Target, a bacterial type II toxin-antitoxin system RelE/ParE family toxin: MKPLRFVGSSLDDLRSMPATVRHALGIELMTVQYGGEPRDFKPMKAVGADAYEIRYRDIHGAFRVIYVARLADAVYVLHAFQKKTQKTPKSDIDLAARRYKSIGE

Starting nanobody (VHH), numbered sequentially along the chain: QVQLVESGGGLVQAGDSLRLACAASGITDPNLSYGWFRQAPGKEREYIARIDDFFDVEYYADSVKGRYTISRDNAKNTAYLQMNSLKPEDTANYYCAASNSVPFDPPRVKFDYWGQGTQVTVSS

Predicted structure:
């Protein structure tokens, strides 16, 4: 089981979410730490070849976590946010991509 | 300085239930994650359960999954371990542990604070 590492403000962004949303995303992140797959996720090619997005929705809205799990030392949480539109905004993709590059390849 | 005190151990019969408590004192930051470990005589210490302070996500070792439940009461700074359907092989010294460094540090990571242990003995 790998540790989580939070890049930039990603931990603080998760802290700002409703407690029920943090709990649900935490279950998905723990699954990834054990080498499993989240219930709902997709590749994020614009961020990086091995980047993925956890997708979660409830009464508070739609929430996303972009992460990298291929690295041996940790699961890197690049960006966590509430989705306000049908598509992930370019600004969120670009932020995650910058953070992806900052962890090295 | 954080101190952890376990209670609720004792001698019980196979099939019984038991609830352990871990009272934390000396806390300046109430955001502790709690873990439970056990060690039977002549065996290595086994990590059996955890609840983190950030996500409230529970972890259980396969040996206890479905029979044990970890919980916490932040108002009392206390963690609990509810143990059901106890078996003789559950006989061990049970330790509470705590850390401020969760979710970053899953089961293979050091816990900062440890209790003295409480003995649980399950007879046939």
């Amino acid at each position: 089981m790998k540790p989580l590492r939070f890049v930039g403000s990603s931990l603080d962004d998760l802290r700002s979410m409703p407690a029920t949303v943090r709990h649900a995303l935490g279950i998905e992140l723990m699954t990834v730490q054990y080498g499993g797959e989240p219930r709902d996720f997709k590749p994020m090619k614009a961020v990086g070849a091995d980047a993925y997005e956890i997708r979660y929705r409830d009464i508070h809205g739609a929430f996303r976590v972009i992460y990298v799990a291929r690295l041996a030392d940790a699961v890197y949480v690049l960006h966590a946010f509430q989705k306000k539109t049908q598509k992930t905004p370019k600004s969120d993709i670009d932020l995650a991509a910058r953070r992806y590059k900052s962890i090295g390849e | 300085q954080v101190q952890l005190v376990e209670s609720g151990g004792g001698l019980v019969q196979a099939g019984d239930s038991l609830r352990l408590a871990c009272a934390a004192s000396g806390i300046t930051d109430p955001n502790l994650s709690y873990g439970w470990f056990r060690q039977a005589p002549g065996k290595e210490r086994e990590y059996i359960a955890r609840i983190d302070d950030f996500f409230d996500v529970e972890y259980y070792a396969d040996s206890v999954k479905g029979r044990y439940t970890i919980s916490r009461d932040n108002a009392k700074n206390t963690a609990y371990l509810q143990m059901n359907s106890l078996k003789p092989e559950d006989t061990a010294n049970y330790y509470c542990a705590a850390s401020n460094s969760v979710p970053f540090d899953p089961p293979r990571v050091k816990f900062d604070y440890w209790g003295q242990g409480t003995q649980v003995t399950v007879s046939s």

The site on the target combined helical residues (L11, L14, R15, R22, H23, G26, I27, L29, M30, Q33, Y34), a strand carrying L4 and F6, and the N-terminal M1, K2 and P3. The starting nanobody met the helices mainly with CDR2 residues 54 to 57, while CDR3 reached the strand and N-terminus. All structures and outcomes here were computational predictions, with no experimental check. Mutations always refer to the nanobody.

P106R, in CDR3, was predicted to destabilize the complex. The proline had rested against target M1, whereas the arginine design could not be placed reliably. A positive charge near the target's N-terminus and K2 may have been unwelcome. The starting design remained the current lead.

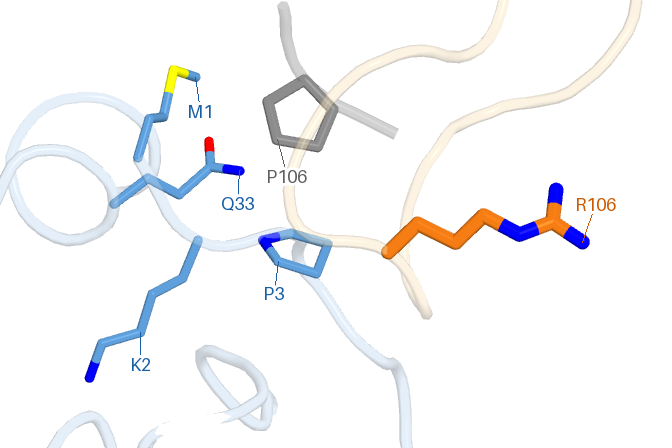
P106R laid onto the earlier pose by target M1, K2, P3 and Q33, with the old side chain gray, the new one orange and target residues blue. The close-ups each come from a single predicted structure, whose polar contacts are dashed; the description keeps to bonds found in a majority of the models.

With E58P in CDR2, predicted binding was stronger. Both side chains only grazed target M30, and nanobody P103 lost its contact with target F6, so the contacts did not explain the gain. Proline restricts the backbone and may have steadied the neighbouring binding residues. This became the current lead.

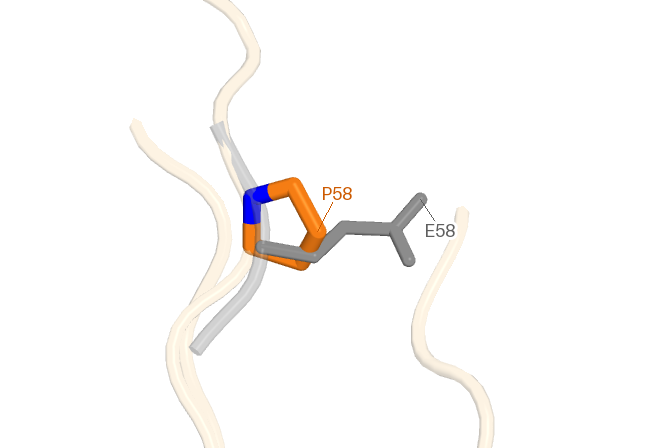
E58P, with no target residue close enough to draw.

D56G+F104I was predicted to destabilize the complex greatly. D56 in CDR2 had made a backbone hydrogen bond to target H23, and F104 in CDR3 had covered target L4 and F6. The new design had no dependable binding mode. Glycine's flexibility or the loss of the aromatic ring could have been responsible.

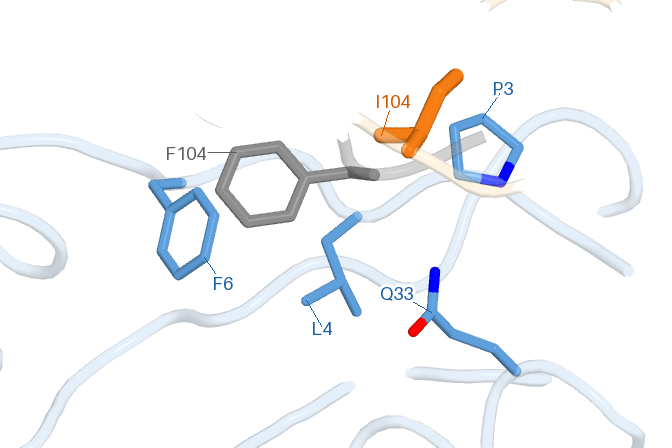
F104I laid onto the earlier pose, with target P3, L4, F6 and Q33.

F54I, in CDR2, was predicted to stabilize the complex. Phenylalanine had leaned on target L11, L14, R15 and R22. Isoleucine kept the packing with L11 and R15 and the backbone hydrogen bond to R22. Nanobody D53 gained a salt bridge to target R15, while F55 lost touch with target L4. The smaller hydrophobe perhaps let the loop settle better, and it joined E58P in the current lead.

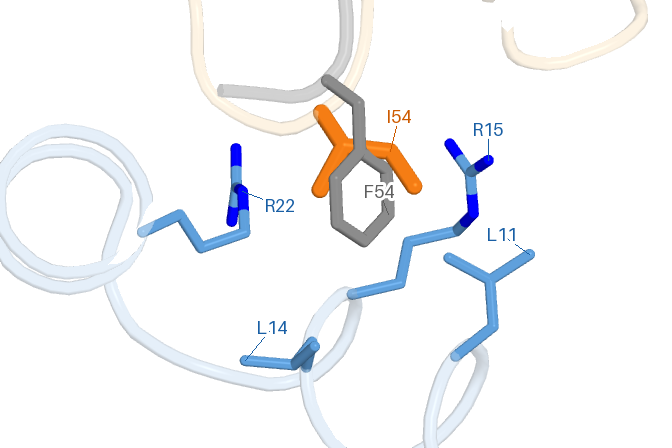
F54I among target L11, L14, R15 and R22.

Predicted binding was weaker with F55P. This CDR2 phenylalanine had nestled among target F6, L14, R22, G26 and L29, with a backbone hydrogen bond to H23. The proline design shifted to another pose, where residue 55 reached only target G26 and M30. Proline has neither a large ring nor a backbone NH, so it probably could not fill the same role.

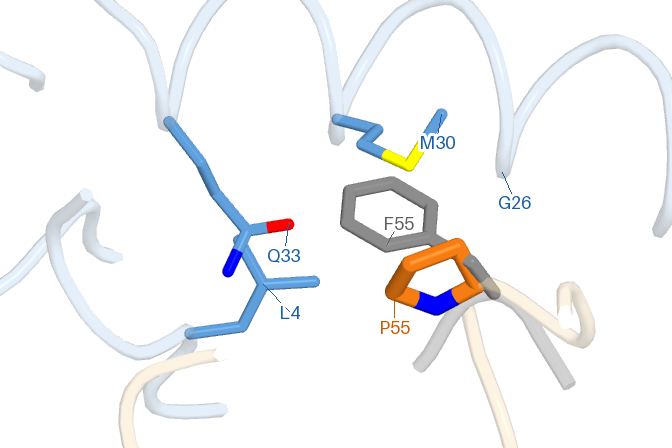
F55P with the old nanobody laid onto the new pose, beside target L4, G26, M30 and Q33.

Y34F, in the nanobody's CDR1, left predicted binding essentially unchanged. Neither ring made lasting contact with the target, which fitted a hydroxyl that mattered little here. The mutation was not kept.

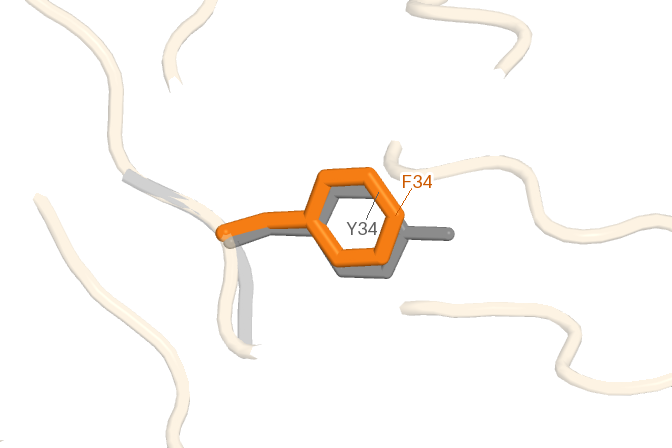
Nanobody Y34F, with no target residue within drawing range.

P106Q also made little difference to predicted binding and was not carried forward. Glutamine lay against target M1 as proline had, although nanobody V57 lost contact with target M30. Proline thus seemed dispensable, and the earlier arginine's charge or length may have been the trouble, though that was tested in a different background.

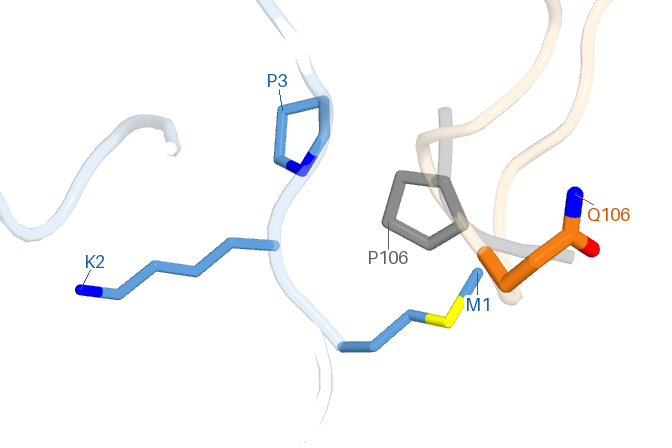
P106Q next to target M1, K2 and P3.

P30S+V102D was predicted to stabilize the complex greatly. Position 30 in CDR1 had no persistent target contact before or after. In CDR3, V102 had brushed target L11 and R15, and the aspartate made no lasting contact. Elsewhere, nanobody P107 gained packing against target M1 and R108 a hydrogen bond to M1's backbone, while the D53 salt bridge to target R15 disappeared. An indirect adjustment of CDR3 seemed plausible, but neither mutation was tested alone. Both entered the current lead.

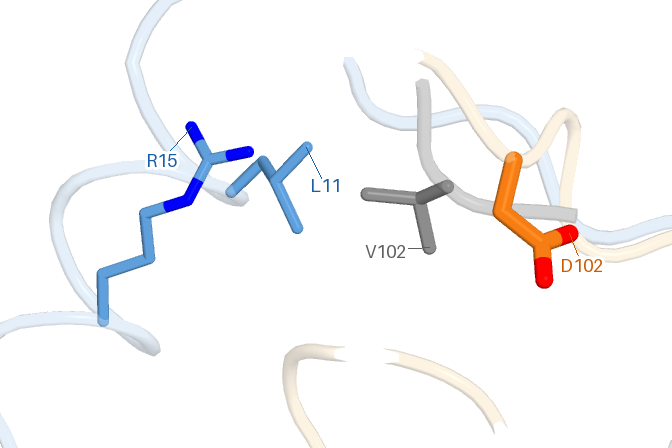
V102D with target L11 and R15.

With F55Y, predicted binding was much weaker. Phenylalanine had sat among target F6, L14, R22, G26 and L29, but no reliable pose emerged with tyrosine. The added hydroxyl probably lacked room or a partner in this largely nonpolar hollow. Together with F55P, this suggested a need for a large, wholly nonpolar side chain.

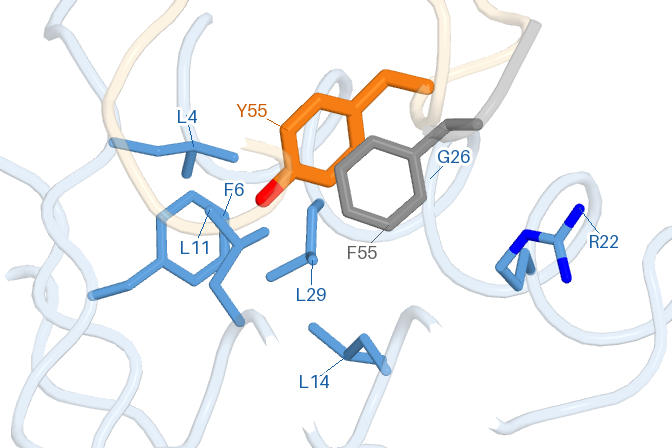
F55Y laid onto the earlier pose, amid target L4, F6, L11, L14, R22, G26 and L29.

V57E+F104M was predicted to destabilize the complex severely, and its placement was uncertain. V57 had lain across target G26, I27 and M30, an unpromising surface for a charge. F104 had covered target L4, F6 and L11 while making backbone hydrogen bonds with L4 and Q33, and flexible methionine may have replaced its flat ring poorly. Either change could explain the loss.

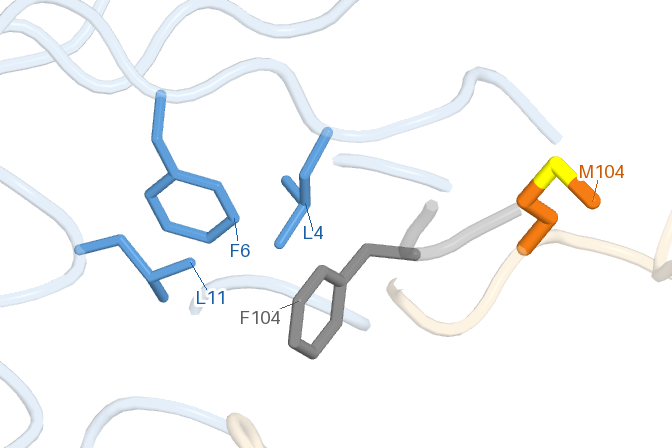
F104M laid onto the earlier pose, facing target L4, F6 and L11.

I54M+P58L gave far weaker predicted binding. I54 had contacted target L11, R15 and R22, and P58 had skimmed target M30, but the double mutant could not be positioned with confidence. Both replacements were more flexible, which may have loosened CDR2, although their effects could not be separated.

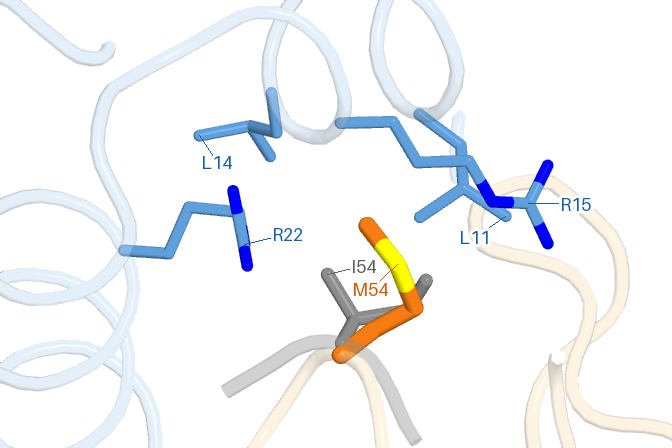
I54M laid onto the earlier pose, near target L11, L14, R15 and R22.

P103L, in CDR3, was predicted to destabilize the complex markedly. Proline had only lightly touched target P3 and L4, and leucine held no contact at all. Nanobody R108 also lost its hydrogen bond to target M1. The proline's value probably lay in shaping the loop just before F104.

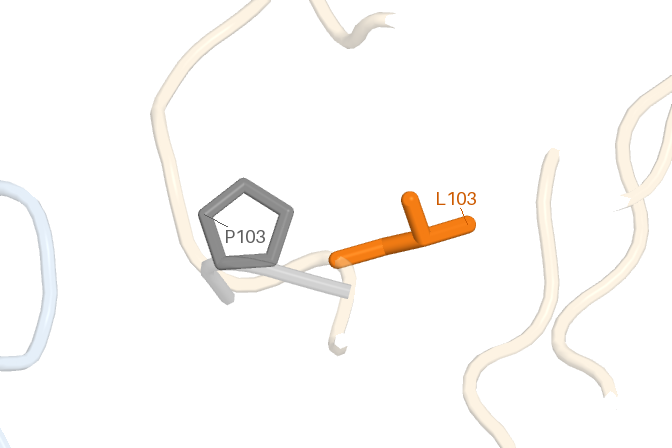
P103L with the old nanobody laid onto the new pose and no target residue near enough to draw.

Predicted binding was much weaker for D56R+F104L. Arginine preserved the backbone hydrogen bond to target H23. Leucine kept its packing on target L4 and the bond to Q33 and reached G26, but lost F6, L11 and the backbone pairing with L4. Nanobody P103 picked up target F6, while R108 let go of target M1. The lost contacts hinted at F104L, but the charge reversal near target R22 could also have contributed.

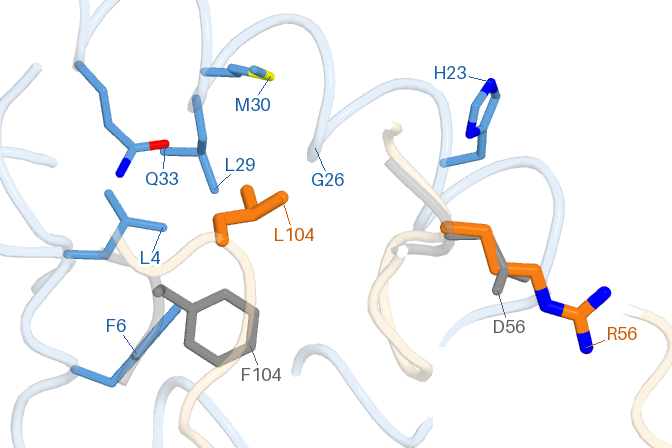
D56R+F104L with target L4, F6, H23, G26, L29, M30 and Q33.

Y59E, in CDR2, was predicted to destabilize the complex substantially. The tyrosine had been in only marginal contact with target M1 and Y34. Glutamate packed against and hydrogen bonded to target Y34, and nanobody P106 gained target P3, but the R108 bond to target M1 vanished. The new contacts may not have repaid the loss of the ring or the cost of partly burying a charge.

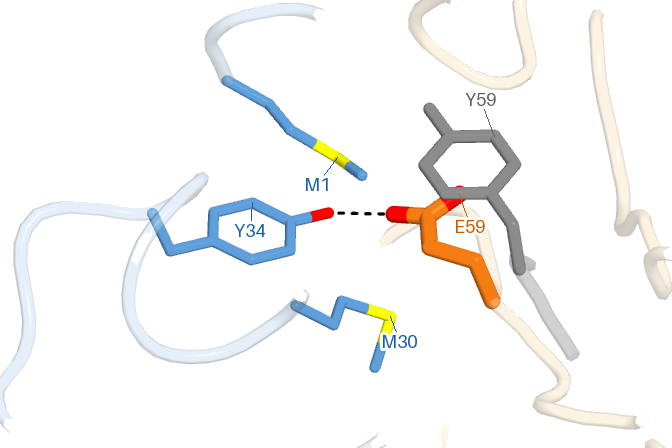
Y59E beside target M1, M30 and Y34.

Y59M gave weaker predicted binding, though by less than glutamate. Methionine replaced tyrosine's light contacts with packing against target M1 and M30, and nanobody R108 again lost its hydrogen bond. Tyrosine may have supported the arrangement around the target's N-terminus in a way neither flexible chain could.

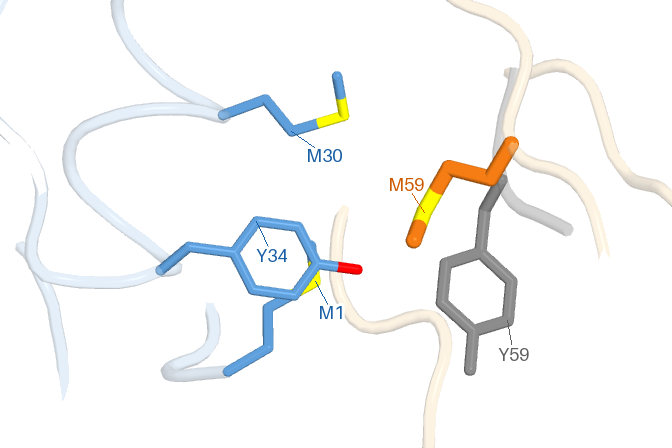
Y59M beside target M1, M30 and Y34.

Restoring the original glutamate with P58E made predicted binding far weaker. The faint contact with target M30 disappeared, as did nanobody D105's packing against target P3 and the R108 bond to target M1. This agreed with E58P and supported the idea that proline helped through loop shape.

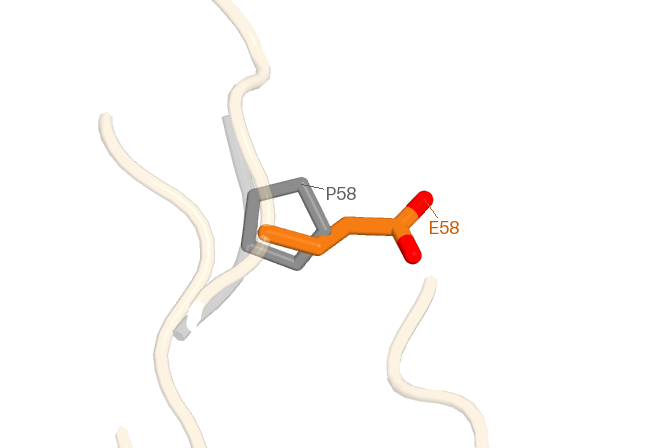
P58E, with no target residue close enough to show.

V57I was predicted to destabilize the complex considerably. Isoleucine touched the same target residues as valine, G26, I27 and M30. Nanobody D53 regained its salt bridge to target R15, but D105 lost target P3 and R108 lost target M1. The extra carbon may have nudged the nanobody enough to disturb CDR3.

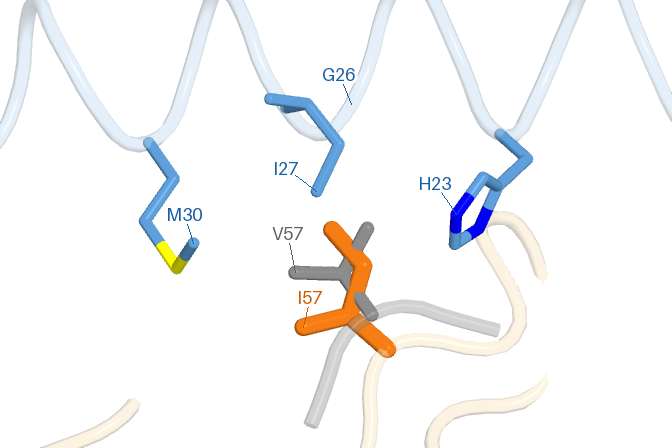
V57I against target H23, G26, I27 and M30.

The best design overall was P30S+F54I+E58P+V102D, with a confidently modelled interface and much stronger predicted binding than the start: QVQLVESGGGLVQAGDSLRLACAASGITDSNLSYGWFRQAPGKEREYIARIDDIFDVPYYADSVKGRYTISRDNAKNTAYLQMNSLKPEDTANYYCAASNSDPFDPPRVKFDYWGQGTQVTVSS

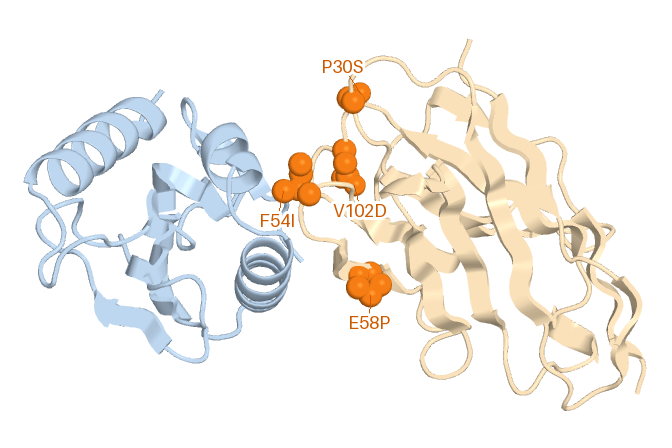
The whole final complex, with the target pale blue, the nanobody pale orange and side chains that differ from the start as orange spheres.

The predictions favored a closely fitted hydrophobic CDR2: isoleucine at 54 against target L11 and R15, phenylalanine at 55 in the hollow around target F6, L14 and L29, and small valine at 57 over target G26, I27 and M30. Backbone hydrogen bonds from nanobody 54 to 56 reached target R22 and H23. In CDR3, the preferred designs kept F104 on target L4, F6 and L11, although its replacements were only tested in pairs. Nanobody 105 to 108 held target P3 and M1, and loss of the R108 hydrogen bond repeatedly accompanied weaker predicted binding, without being shown to cause it.

Around that core, the predictions favored prolines at nanobody 58 and 103, tyrosine at 59, and S30 with D102 as a pair. They disfavored a hydroxyl or proline at 55, extra bulk at 57 and arginine at 106, and an added contact or salt bridge did not by itself signal a better design.